Client: The target is the chloroplast small ribosomal subunit protein uS7c from Chlamydomonas reinhardtii: MPRRPINKKRTLLPDPVYNSVSVHMLVNRVLKSGKKSVAYRIVYNALKEIGDVTQKNPVEVFEKALDNVTPRVEVKPRRRAGAIQMVPRVLRLGDRARANSLRWIMEACDKRSGQPMVTKLKSEILDAYKKTGFAIRKKEELHKIAIANAMYAKKPQVIINAINLLVD

The starting nanobody is: QVQLQESGGGLVQAGGSLRLSCAASGYTDGILFMGWYRQAPGKEREFVAAIKRGGSTDYADSVKGRFTISRDNAKNTVYLQMNSLKPEDTAVYYCAALSREGRRYTVYWGQGTQVTVSS

The two are predicted to dock like this:
């Protein structure tokens, strides 16, 4: 049966352990074949290991890692006169920005080999927390594309200001 | 710091031509592109044309085929040749440069030069 569309502004419940919507979003991205208890175990074990290594609240480390990976701009393809332009715009913080960050973390995990998912998640989250690794490079690459196409934005300075905030 | 100095604006009859100039001075090594924007009264500033460091050019659809942007690298100056001018081209034209300065990016603007196209 075809799946019904999900309401755009449905509130996702926080996870039961850390009371974090971001943790629940990560669980949903780790989820395979509807086995949500396995996905929770993977995520909670990764968070526990992060806490052990950093000696910090693991959810605060995770949220900081997400913030570090979160782009301030997006680019949208636009067809004009038979050509495709990449038009930048400021990306407001929210579920869509967080979803981008989580997608890149999951992609980074997928590129690793020979390790359990718990270990992959721990490593990628710690890398992002330290402002290094695959997800950070994806954000930087997106920002470079946005800068190169800033001329197509209605207000180029707004695009540049958003990117400059992350440099500081 | 980059300073931009515009010249060449004025009053012209529909169908006529003007050539705008924008000279860049100061720290010009970081400039990634230079270009022209325009703002008509009561409207938002809009892109007109740009030339990137590598020489590639781009134009707004409304001016393509009528306007040509070019650069004199020896003078750090860009030009906008505006042909077949229409009353709709009436605006203040601003030169802009995007510069990379260390780890930061800055947009520089000129003072603007008025172009008025009478019918």
């Amino acid at each position: 049966m075809p799946r019904r569309p999900i309401n755009k502004k449905r509130t996702l419940l926080p996870d039961p352990v850390y009371n974090s919507v971001s943790v629940h979003m990560l669980v949903n991205r780790v989820l395979k074949s509807g086995k949500k208890s396995v996905a929770y175990r993977i995520v909670y074990n990764a968070l526990k290991e992060i806490g052990d290594v950093t000696q910090k609240n693991p959810v605060e480390v995770f949220e900081k890692a997400l913030d570090n990976v979160t782009p301030r701009v997006e680019v949208k393809p636009r067809r004009r006169a038979g050509a495709i332009q990449m038009v930048p715009r400021v990306l407001r913080l929210g579920d869509r920005a967080r979803a981008n960050s989580l997608r890149w973390i999951m992609e980074a995990c997928d590129k690793r080999s020979g390790q359990p998912m718990v270990t992959k998640l721990k490593s990628e989250i710690l890398d992002a927390y330290k402002k290094t690794g695959f997800a950070i490079r994806k954000k930087e690459e997106l920002h470079k594309i946005a800068i190169a196409n800033a001329m197509y934005a209605k207000k180029p300075q707004v695009i540049i200001n958003a990117i400059n905030l992350l440099v500081d | 710091q980059v300073q931009l100095q515009e010249s060449g604006g004025g009053l012209v009859q529909a169908g006529g031509s003007l050539r705008l100039s924008c000279a860049a001075s100061g720290y010009t090594d970081g400039i990634l592109f230079m270009g022209w924007y325009r703002q008509a009264p009561g409207k938002e500033r809009e892109f007109v044309a740009a030339i990137k460091r590598g020489g590639s050019t781009d134009y707004a659809d409304s001016v393509k085929g009528r306007f040509t942007i070019s650069r004199d690298n020896a003078k750090n100056t860009v030009y906008l040749q505006m042909n077949s001018l229409k009353p709709e081209d009436t605006a203040v034209y601003y030169c802009a440069a995007l510069s990379r300065e260390g780890r930061r990016y800055t947009v520089y603007w000129g003072q603007g030069t008025q172009v008025t196209v009478s019918s």

Where do they meet?

Consultant: Mostly along the target's largely helical stretch from I147 to D168. Nanobody residues F33, F47, A50 and K52 surround target M151, while D58 meets target Y152 and D61 pairs with target R80. CDR3 covers the target's I147, Q157, I160, N164, V167 and D168. Numbering is sequential along each chain and follows no antibody scheme. However plausible, all structures and binding effects here are computed, not measured.

Client: What does F33S+L98V do to the nanobody?

Consultant: Predicted affinity rises, and this becomes the working design. In CDR1, S33 largely gives up the phenylalanine's contact with target M151, but V98 in CDR3 reaches that methionine while still touching target I160. Framework residues Y37 and F47 gain contacts, although K52 and D58 lose hydrogen bonds. Smaller side chains may let the methionine settle differently, but neither mutation is tested alone.

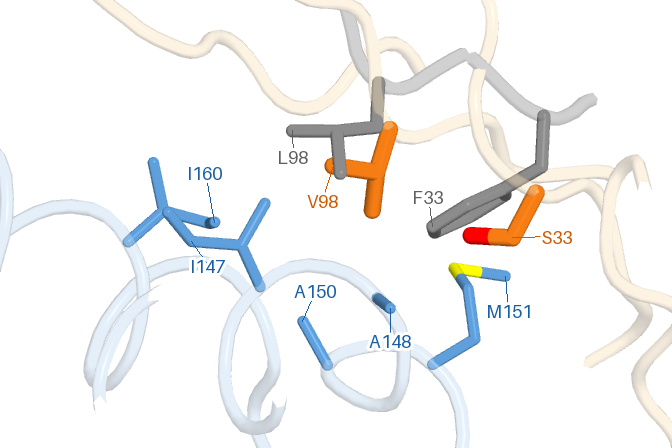
F33S+L98V beside target A148, M151 and I160, with old side chains gray, new ones orange and target residues blue. Dashes in these pictures mark polar contacts in a single prediction; the text counts only contacts that most of the models share.

Client: What about R104V+V107L, both in CDR3?

Consultant: Predicted affinity is about the same, so the working design stands. V104 still touches target N164 but cannot keep the arginine's salt bridge to D168. L107 stays against target P156 and Q157 and leaves I160, while binder Y105 gains target I163. Gains and losses may cancel.

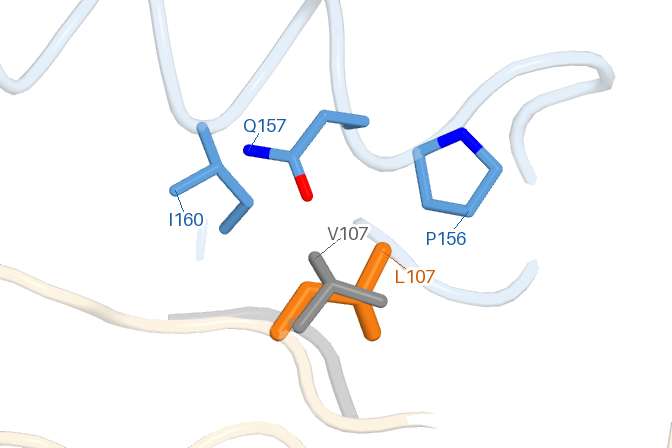
V107L with target P156, Q157 and I160.

Client: And Y105L, in the same loop?

Consultant: It is expected to hurt, and is dropped. Like tyrosine, leucine lies against target I147 and I160 and makes a backbone hydrogen bond to N164. The contacts don't explain the loss, though a broad ring may cover this nonpolar surface better.

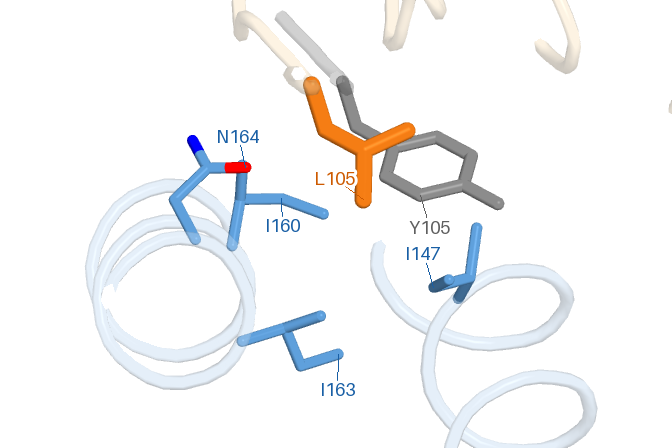
Y105L among target I147, I160, I163 and N164.

Client: How does T57I+V107L fare?

Consultant: It outperforms in silico, and both mutations are carried forward. In CDR2, position 57 loses its backbone hydrogen bond to target Q85 and has no steady partner. L107 again keeps target P156 and Q157 without I160, and binder Y105 again gains target I163. Binder A96 and W109 lose contacts. None of this clearly explains the gain, and with V107L also appearing in a neutral pair, the credit stays unassigned.

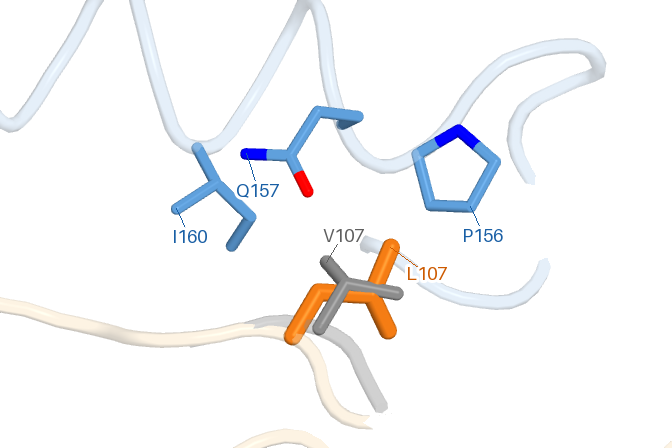
V107L beside target P156, Q157 and I160.

Client: What comes of A97V+R104L in CDR3?

Consultant: The predicted effect is neutral, and neither is kept. Position 97 only grazes target M151 either way. L104 rests on target N164 and V167 as arginine does, without the salt bridge to D168, which suggests that this charge pair is dispensable.

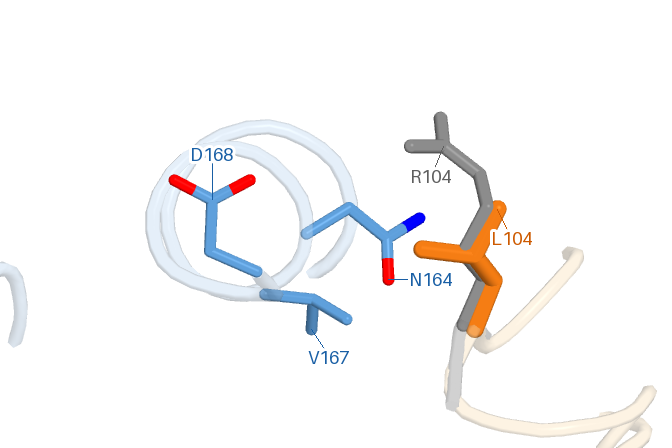
R104L with target N164, V167 and D168.

Client: And V98F+Y105F?

Consultant: Predicted affinity falls sharply, so the pair is set aside. Where V98 touches target M151, F98 also reaches I147, A150 and I160. F105 keeps target I147, I163 and the backbone bond to N164, but loses I160. The added ring at 98 may crowd its neighbour: more contact need not mean a better fit.

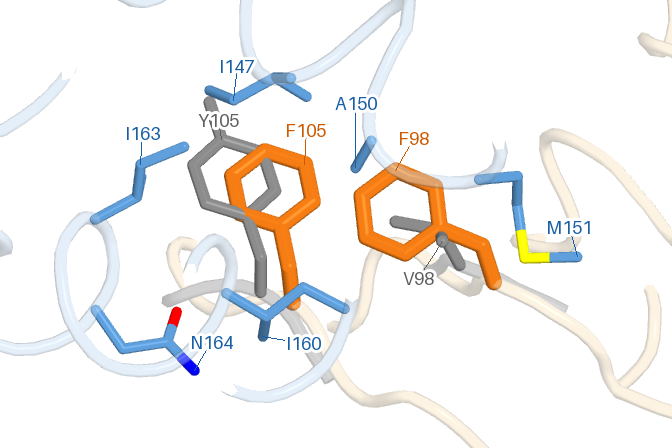
V98F+Y105F among target I147, A150, M151, I160 and I163.

Client: What happens with A50M+K52F in CDR2?

Consultant: It underperforms badly in silico and is not kept. In the working design, A50 sits against target M151, while K52 lies along target A148 and Y152 and hydrogen-bonds to N149. The variant cannot be placed reliably, so its contacts are unknown. Extra bulk and the loss of a hydrogen-bond donor are plausible causes.

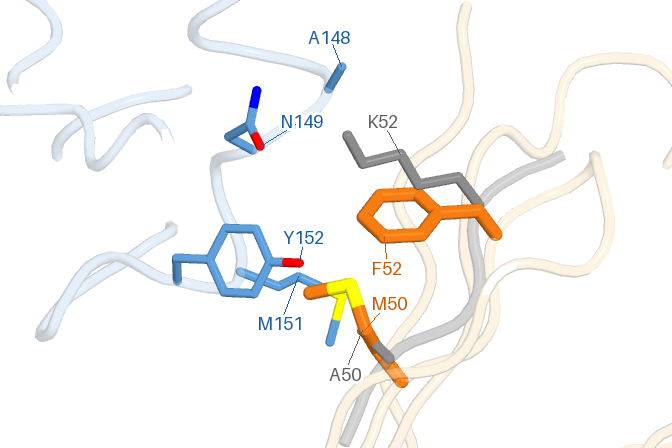
A50M+K52F with target A148, N149, M151 and Y152.

Client: What does Y105F do alone?

Consultant: Predicted affinity holds level, and tyrosine stays. Phenylalanine preserves the contacts with target I147, I160 and I163 and the backbone bond to N164, so the hydroxyl appears unnecessary. This points to V98F, alone or through the combination, as the problem in V98F+Y105F.

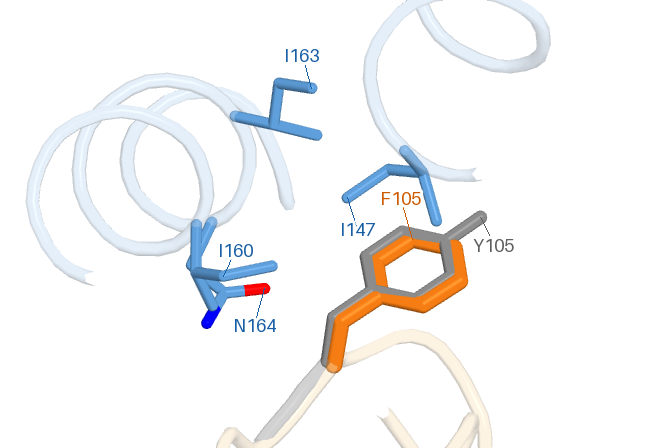
Y105F among target I147, I160, I163 and N164.

Client: How about K52G+S56N in CDR2?

Consultant: The predicted effect is negative, and the working design is unchanged. Glycine loses the lysine's contacts with target A148 and N149 and only brushes Y152. N56 engages that tyrosine more than serine does, including through a backbone hydrogen bond, but this apparently fails to compensate.

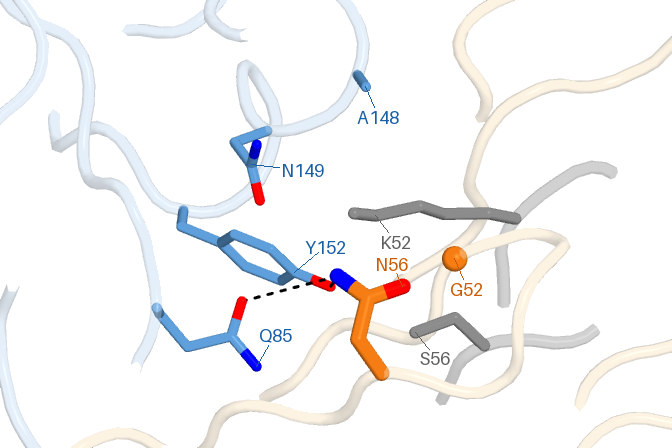
K52G+S56N near target Q85, A148, N149 and Y152.

Client: And G35F+K52V?

Consultant: Predicted affinity is far lower, so neither is adopted. No trustworthy arrangement of the complex emerges. G35 in CDR1 sits at the edge of target M151, where a ring may not fit, and valine cannot reproduce the lysine's hydrogen bond to target N149. Either mutation could be responsible.

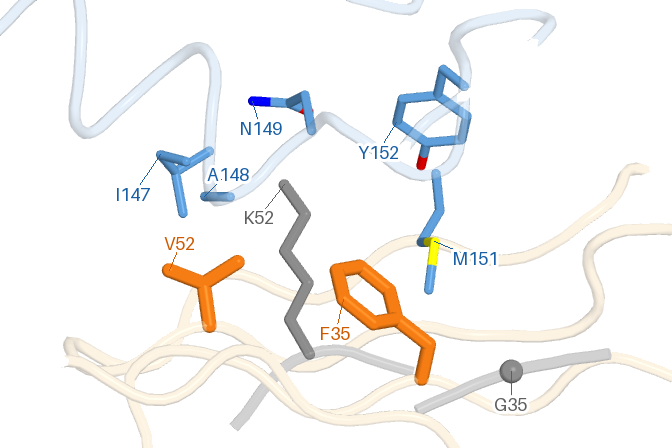
G35F+K52V with target A148, N149, M151 and Y152.

Client: What is the result for Y105H+L107S?

Consultant: This step is expected to hurt a great deal and is discarded. H105 retains target I147 and the backbone bond to N164 but loses I160 and I163. S107 merely skims target P156 and Q157, where leucine makes firm contact. Binder D58 also loses its salt bridge to target R80. Despite some new contacts elsewhere, these smaller, more polar residues probably cover the hydrophobic patch poorly.

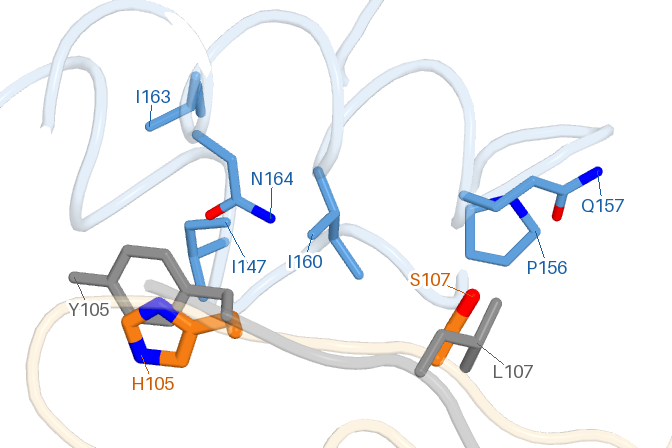
Y105H+L107S beside target I147, P156, Q157, I160 and I163.

Client: What about D58G in CDR2?

Consultant: Predicted affinity is higher, and the mutation joins the working design. Aspartate forms a salt bridge with target R80 and touches Q85 and Y152. Glycine trades these for a backbone hydrogen bond to target Y152. Binder Y59 gains a backbone bond to target Q85, and A96 regains contact with target M151. Removing the side chain may let the backbone approach more closely.

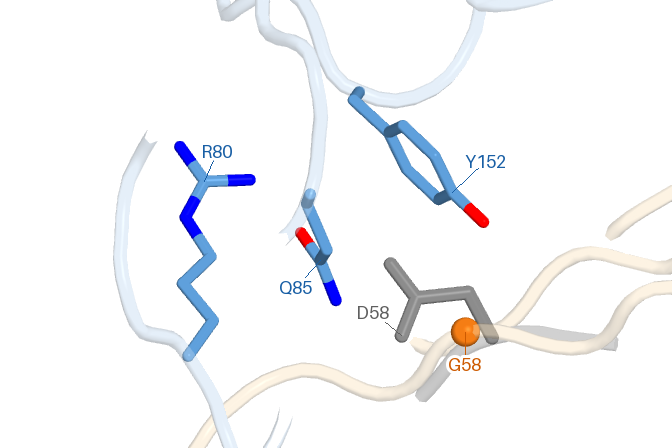
D58G with target R80, Q85 and Y152.

Client: And R103P in CDR3?

Consultant: It performs about equally in silico, so arginine remains. Both residues lean on target V167, suggesting that this contact needs no positive charge.

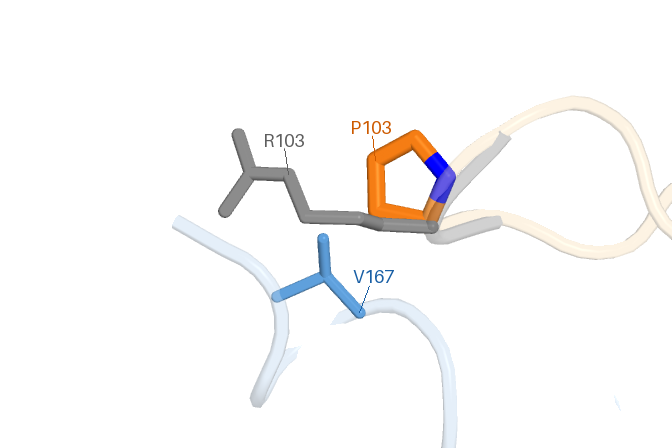
R103P beside target V167.

Client: How does R103S+Y105R compare?

Consultant: Predicted affinity falls, and the pair is left out. S103 nearly loses target V167. R105 keeps target I147 and the backbone bond to N164 but exchanges I163 for I160, and binder R104 loses its hydrogen bond to the target's N164 backbone. A charge among isoleucines may be costly, though the mutations' effects cannot be separated.

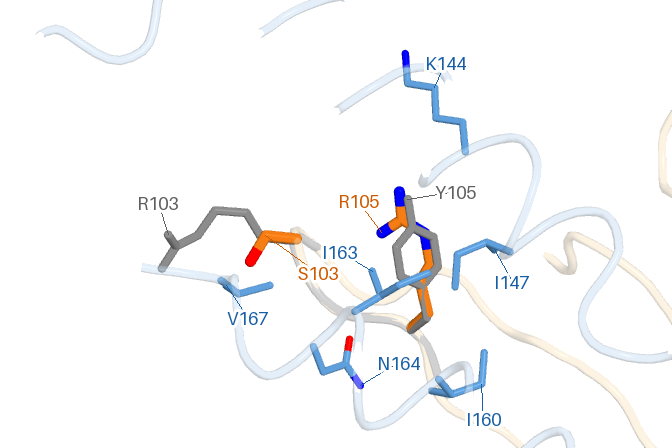
R103S+Y105R with target I147, I160, I163, N164 and V167.

Client: What follows from G58S+A96E?

Consultant: The predicted effect is strongly negative, so neither carries forward. In place of glycine's backbone bond, S58 touches target Y152 and hydrogen-bonds to it and to Q85, while binder Y59 loses its own bond to that glutamine. In CDR3, E96 meets target M151 as alanine does, but binder V98 loses that contact. A carboxylate against methionine is a plausible penalty, and serine may contribute too.

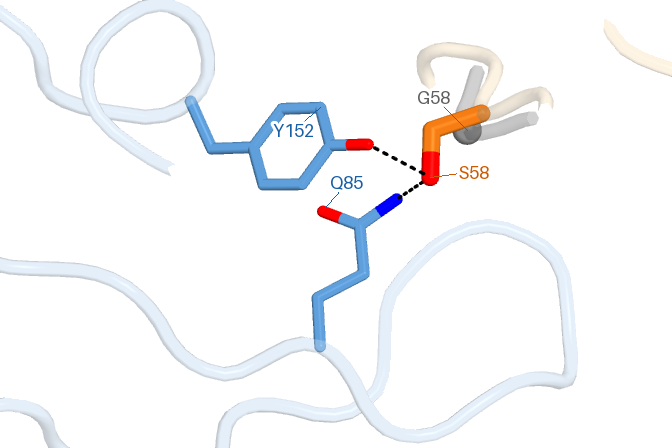
G58S with target Q85 and Y152.

Client: And G35R+Y105L?

Consultant: It underperforms by a wide margin in silico and is rejected. Its placement is too uncertain to say what survives of Y105's contacts with target I147, I163 and N164. Y105L is unfavorable alone in an earlier step, and arginine at 35 may add unwelcome bulk and charge beside target M151.

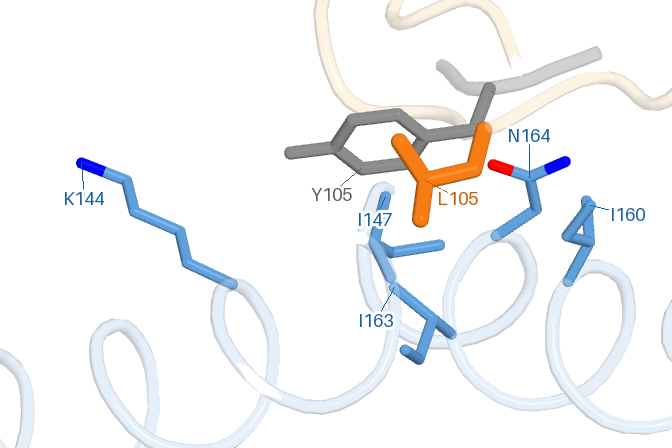
Y105L, with the variant overlaid on the working design's pose, near target I147, I160, I163 and N164.

Client: What does G58P+Y59I do in CDR2?

Consultant: Predicted affinity is lower, and the working design stands. P58 touches target Y152 without glycine's backbone bond. I59 loses the backbone bond to target Q85 and only grazes A81. Binder D61 and V98 also lose contact with target R80 and M151, respectively. Proline's rigidity and missing amide hydrogen could disturb this segment, though Y59I may share the blame.

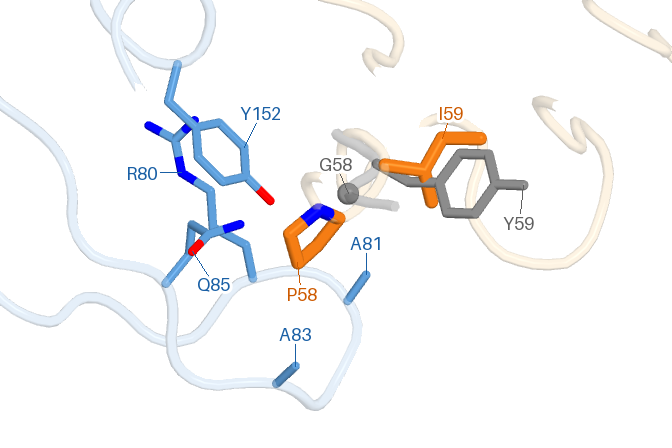
G58P+Y59I near target R80, A81, Q85 and Y152.

Client: Which design ranks highest overall?

Consultant: The one carrying F33S+T57I+D58G+L98V+V107L. Its predicted affinity is far higher than the starting nanobody's, and its interface is modelled with confidence.

Its sequence is: QVQLQESGGGLVQAGGSLRLSCAASGYTDGILSMGWYRQAPGKEREFVAAIKRGGSIGYADSVKGRFTISRDNAKNTVYLQMNSLKPEDTAVYYCAAVSREGRRYTLYWGQGTQVTVSS

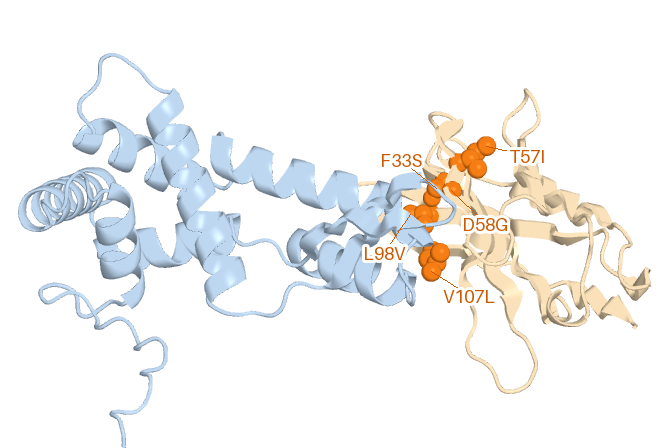
The whole final complex, with the target pale blue, the binder pale orange and side chains that differ from the start as orange spheres.

Client: So what does this target want from a binder?

Consultant: The predictions favor an uncrowded, nonpolar pocket for target M151, built from the binder's aromatic Y37 and F47 and its small A50, A96 and V98, with G35 at the edge. Y37 also hydrogen-bonds to the target backbone. In CDR2 they favor lysine at 52, reaching target A148, N149 and Y152, although it is only ever replaced alongside another mutation. Glycine is preferred at 58, apparently allowing backbone bonds to target Y152 and Q85.

In CDR3 they favor tyrosine or phenylalanine at 105 against the target's isoleucines, and an aliphatic side chain such as leucine at 107 against target P156, Q157 and I160. The binder's charges at 103 and 104 look optional. The predictions argue against bulk or charge around target M151, against replacing the ring at 105 with an aliphatic or more polar residue, and against preserving a salt bridge at the expense of backbone fit.